Designing a nanobody against ribosomal silencing factor RsfS

A tryptophan on a β-strand was the landmark of this site on RsfS, the ribosomal silencing factor of Gammaproteobacteria. The site also took in neighbouring strands, a helical stretch and a loop. Every structure and every conclusion about binding here came from computational prediction, not measurement.

Target sequence: MSDITTLTSAVSPLAATQLSTEQLRDLVIDAMEDLKAQDISVLDVRAISDVTDIMIIASGASNRQVAAIANNVVEKAKAQGQQPVGTEGENNSEWVLVDLGDVIAHVMQPEVRAFYQLEKLWETAPEQVVNELASR

Starting nanobody: QVQLQESGGGLVQPGGSLRLSCAASGFTFSDYVMSWVRQAPGEGREWVSSILPMLNLTFYAKSVKGRFTIARDNVKNTLYLLMDSLKSDDTAVYYCAKYDPGDEDDIYSWGQGTQVTVSS

Numbering runs sequentially along each chain, without an antibody scheme. At the start, the nanobody's CDR2 covered that tryptophan, Trp95, while CDR1 and CDR3 met the helical stretch and the framework lay against the loop around target Ile48. Each design was made from the best so far, the baseline.

The first design combined Val33Ala in CDR1, Met54Phe in CDR2 and Asp106Ser in CDR3. Val33 had grazed target Tyr116, Leu118 and Leu121, Met54 had rested on target Glu88, Trp95 and Leu97, and Asp106 had just reached target Leu133. The predicted outcome for engagement was a loss. Phe54 lay against target Tyr116 instead of the strands, Ala33 and Ser106 found no lasting partners, and CDR1 lost its contacts with target Phe115 and Tyr116. The ring may have crowded CDR1, though no swap could be blamed alone.

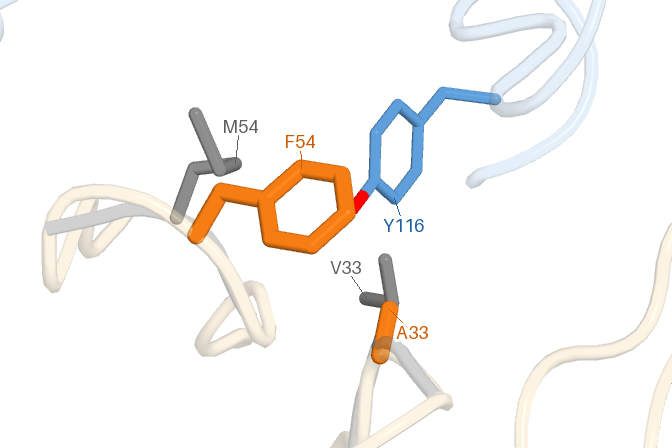
Met54Phe and Val33Ala near target Tyr116, with the old binder laid onto the new pose, old side chains gray, new ones orange and target residues blue. Dashes in these pictures mark polar contacts in a single prediction; the description keeps to bonds found in a majority of the models.

The next design carried Asp31Thr and Val33Ile in CDR1 and Tyr99Trp in CDR3. Asp31's backbone had hydrogen-bonded to target Tyr116, which Val33 only brushed. Tyr99 had leaned on target Leu121 and bonded to its backbone and that of Gln117. With these swaps, predicted affinity rose, and all three entered the baseline. Thr31 kept the backbone bond, Ile33 settled against target Tyr116 and Leu121, and Trp99 covered target Lys120 and Leu121 while bonding to the Tyr116 backbone. Framework Lys65 also gained a salt bridge with target Asp50. The larger hydrophobic side chains probably fitted the helical surface more closely.

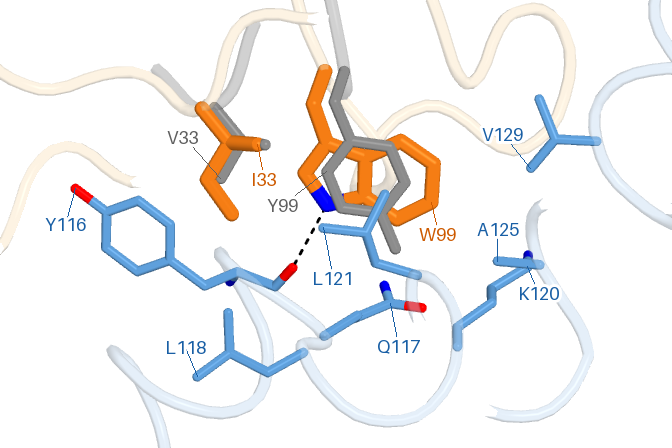
Tyr99Trp and Val33Ile beside target Tyr116, Gln117, Lys120 and Leu121.

Trp99Phe, Pro101Gly and Tyr108Phe then altered CDR3. Alongside Trp99's helical contacts, Pro101 had lain against target Gln117 with a backbone hydrogen bond, and Tyr108 against target Val129. In the prediction, this design performed far worse than the baseline. The pose shifted, Phe99 only skimmed target Tyr116, and Phe108 lost contact, although Gly101 made a backbone bond with target Phe115. Losing the indole's hydrogen bond and the proline's stiffness could both have mattered.

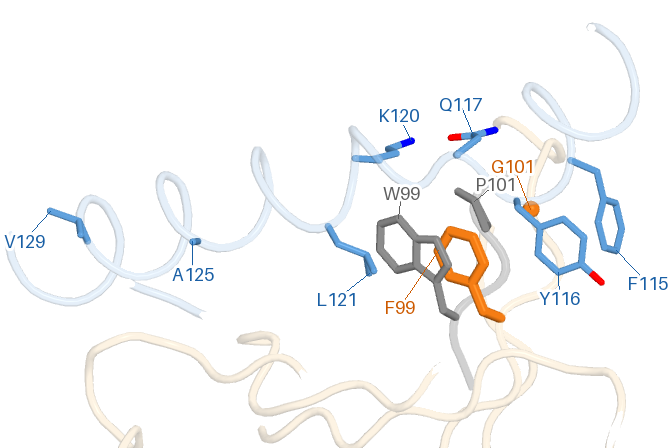
Trp99Phe and Pro101Gly with target Phe115, Tyr116, Gln117 and Leu121.

Leu52Asn and Thr58Ser came together in CDR2. Leu52 had nestled against target Leu118 and Trp122, while Thr58 had brushed target Ile48, Ser49 and Val51. Following these swaps, the target was expected to be bound less well than by the baseline. Asn52 touched target Trp95 instead, and Ser58 held no contact. A polar amide was probably a poor substitute for leucine in that hydrophobic patch, but its effect was not isolated.

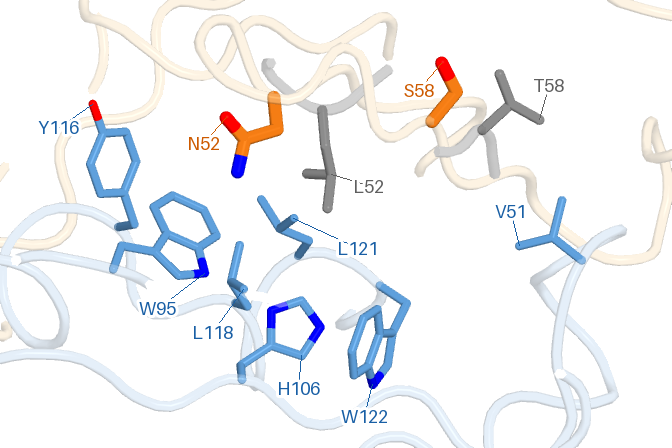
Leu52Asn and Thr58Ser with target Val51, Trp95, Leu118 and Trp122.

Met54Ile, on its own, replaced the side chain lying across target Glu88, Trp95 and Leu97. The computed outcome for binding was a loss. Ile54 touched the same residues, so the local contacts did not explain it, although binder Lys65 lost a hydrogen bond to the backbone of target Arg46. Branching close to the backbone may have been awkward at position 54.

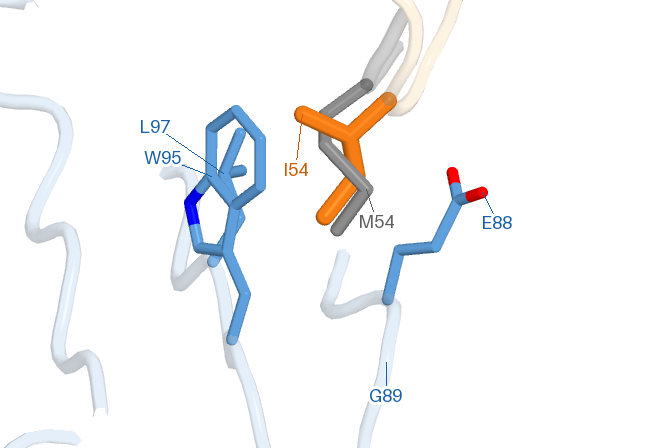
Met54Ile against target Glu88, Trp95 and Leu97.

Another design paired Leu57Phe in CDR2 with Tyr108Gln in CDR3, where the old residues had touched target Ile104 and Val129, respectively. With this pair, modelled affinity fell steeply. Phe57 kept Ile104 and added target Leu97 and Asp99, but Gln108 lost contact and binder Lys65 lost its salt bridge. The ring may have crowded the acidic Asp99, or Tyr108 may have been missed.

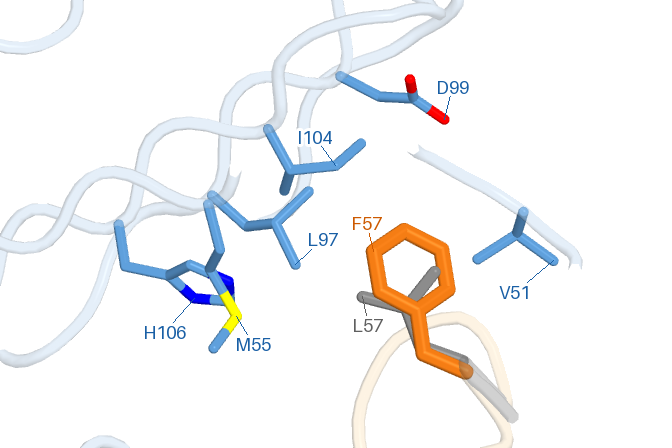
Leu57Phe near target Leu97, Asp99 and Ile104.

Gly102Leu and Ile107Pro both fell in CDR3. Gly102 had scarcely reached target Gln117, and Ile107 had rested on target Val129. This design was predicted to outperform the baseline, and both swaps were carried forward. Leu102 lay against target Phe115, while Pro107 had no regular partner. Elsewhere, binder Leu52 gained target Trp95, binder Lys65 traded its salt bridge for contact with target Ile48, and framework Trp47 left target Pro126. Covering the Phe115 ring was a plausible source of the gain, though proline may also have shaped the loop.

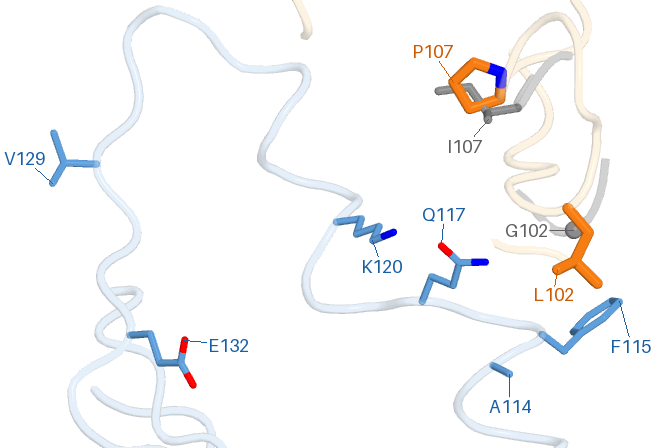
Gly102Leu and Ile107Pro with target Phe115, Gln117 and Val129.

Leu55Tyr changed a CDR2 residue that had sat on target Glu88 and Leu97, its backbone hydrogen-bonded to Glu88. Following this swap, the target was expected to be bound far better, and Tyr55 joined the baseline. It kept the backbone bond, spread over target Gly86, Leu97 and Asp99, and hydrogen-bonded to that aspartate. Glycine leaves an open patch on a strand, and the flat ring probably filled it while offering its hydroxyl to the carboxylate.

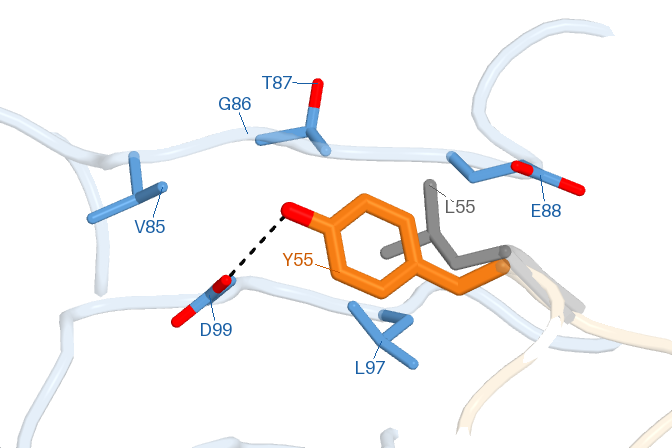
Leu55Tyr with target Gly86, Glu88, Leu97 and Asp99.

Met54Leu returned to the contact with target Glu88, Trp95 and Leu97. The predicted outcome was essentially no change, so methionine stayed. Leu54 kept the same partners. Leucine branches farther from the backbone than isoleucine, which suggested that shape mattered here more than the sulfur.

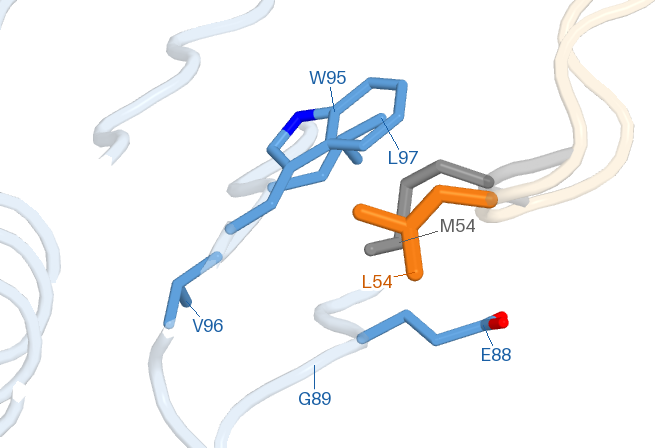
Met54Leu against target Glu88, Trp95 and Leu97.

Ile33Thr and Tyr55Lys were tried together. Ile33 had pressed on target Tyr116 and Leu121, and Tyr55 had spanned the strands from target Gly86 to Asp99. With these swaps, predicted affinity dropped sharply. Lys55 formed a salt bridge with Asp99 but left Gly86 uncovered, and Thr33 kept only Leu121. New CDR3 contacts with target Phe115 and Thr124 also appeared. Charge pairing apparently could not make up for the packing lost at the two positions.

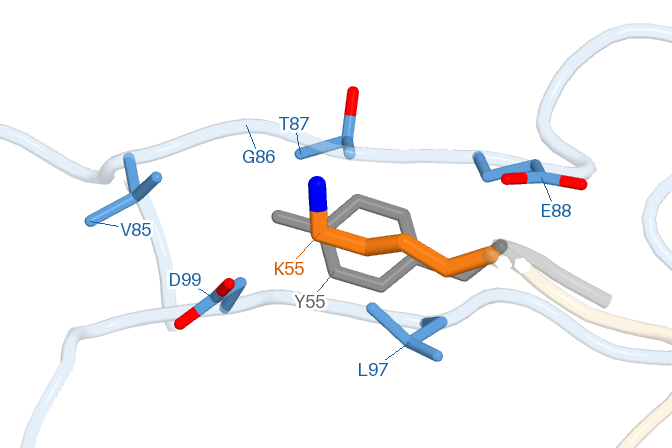
Tyr55Lys with target Gly86, Glu88, Leu97 and Asp99.

Thr58Asn altered a CDR2 residue that only grazed target Ser49. In the model, the design performed about on par with the baseline, which was kept. Asn58 made no persistent contact, so there was probably little at stake.

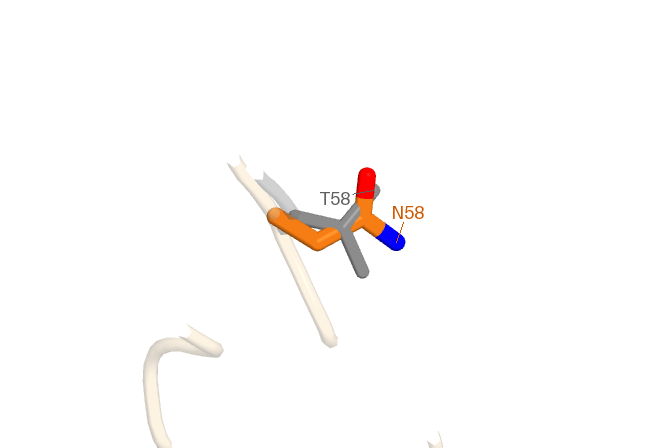
Thr58Asn, with no target residue close enough to be drawn.

Tyr55Leu, Thr58Lys and Pro101Asp made up the next design. Tyr55 had covered target Gly86 and bonded to target Asp99, Thr58 had brushed target Ser49, and Pro101 had rested on target Gln117. Following these swaps, much weaker binding was predicted. Leu55 resumed its original contacts, Lys58 skimmed the target loop, Asp101 touched target Phe115 and Gln117, and binder Ile33 lost target Leu121. Given the earlier single swap, removing the tyrosine likely explained much of the loss.

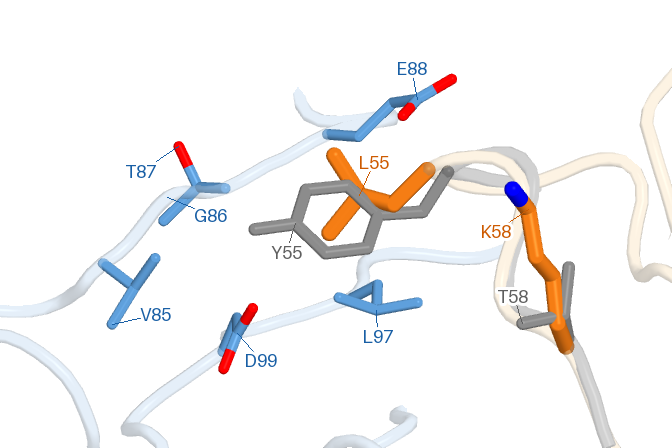
Tyr55Leu and Thr58Lys, with target Gly86, Glu88, Leu97 and Asp99.

Tyr32Phe took the hydroxyl from a CDR1 ring lying against target Phe115. The computed outcome was little or no change, and the baseline stood. Phe32 kept that contact, suggesting that the hydroxyl was dispensable. Framework Trp47 and Ala61 reached target Gln128, while binder Glu46 came near the like-charged target Glu127.

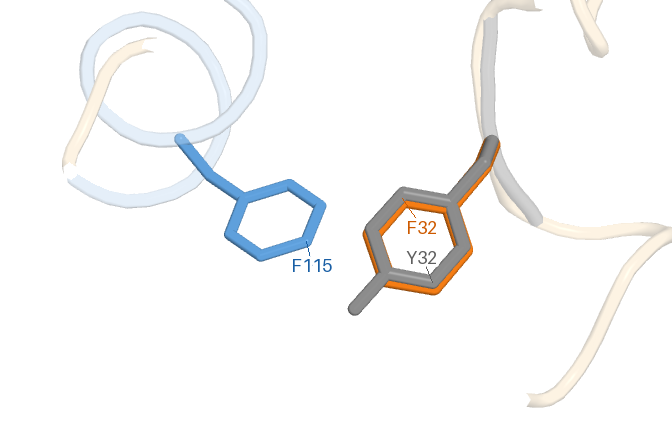
Tyr32Phe beside target Phe115.

Pro107Ser replaced a CDR3 residue with no stable target contact. Modelled affinity held roughly steady, and proline was retained. Ser107 had no partner either. Proline's rigidity thus seemed unnecessary, pointing to Leu102, or possibly the removal of Ile107, as the source of the earlier gain.

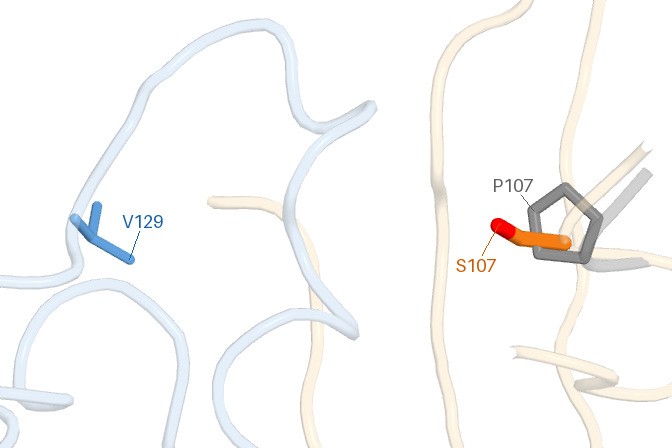
Pro107Ser with target Val129.

Tyr32Met, Met54Phe and Pro101Leu involved all three CDRs. On the target, Tyr32 had touched Phe115, Met54 had touched Glu88, Trp95 and Leu97, and Pro101 had touched Gln117. The design was predicted to perform far worse than the baseline. The new residues kept those partners, Phe54 added target Gly89, and CDR3 gained contacts with target Val129 and Leu133. However, binder Pro53 lost target Trp95, binder Lys65 lost target Ile48, and binder Trp99 lost its bond to the target backbone. The extra bulk may have unsettled the surrounding fit.

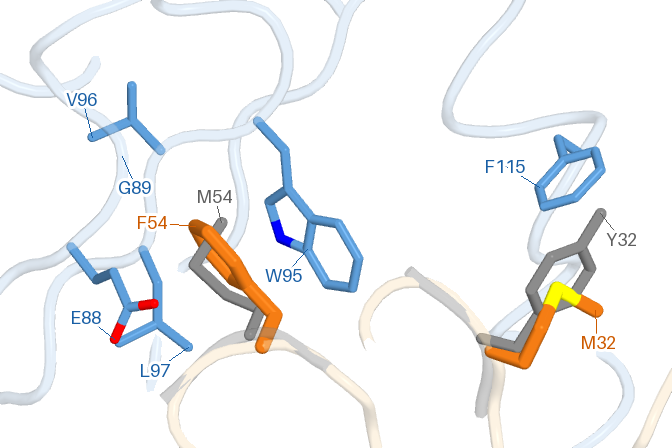
Met54Phe and Tyr32Met with target Glu88, Gly89, Trp95, Leu97 and Phe115.

The best design overall carried Asp31Thr, Val33Ile, Leu55Tyr, Tyr99Trp, Gly102Leu and Ile107Pro, and was predicted to bind far better than the start.

Final nanobody: QVQLQESGGGLVQPGGSLRLSCAASGFTFSTYIMSWVRQAPGEGREWVSSILPMYNLTFYAKSVKGRFTIARDNVKNTLYLLMDSLKSDDTAVYYCAKWDPLDEDDPYSWGQGTQVTVSS

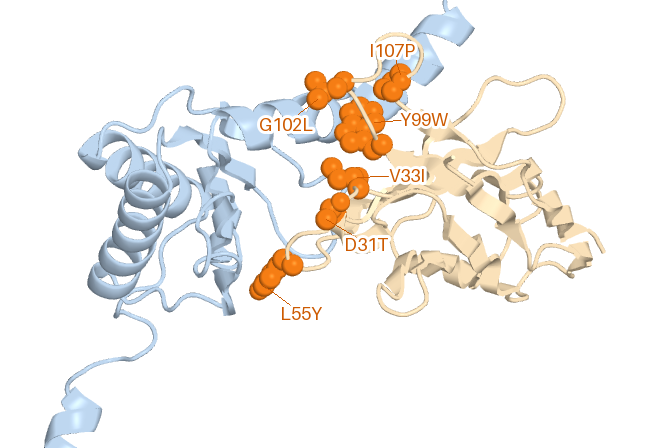
The final complex, with the target pale blue, the binder pale orange and side chains that differ from the start as orange spheres.

On the target's strands, the predictions most clearly favored tyrosine at binder position 55, covering target Gly86 and bonding to target Asp99, together with methionine or leucine at binder position 54. On the helical stretch they favored substantial hydrophobic side chains, namely binder Ile33, Trp99 and Leu102, though each arrived with other swaps, and either tyrosine or phenylalanine served at 32. Binder Leu52 and Leu57 completed the packing, while the untested Phe59, Tyr60 and Lys65 held the loop around target Ile48. Binder positions 58 and 107 tolerated small polar replacements. The predictions disfavored isoleucine at 54 and, on evidence from combined swaps only, phenylalanine at 54, 57 or 99, small or polar residues at 33 and 52, lysine at 55, and replacing Pro101 or Tyr108.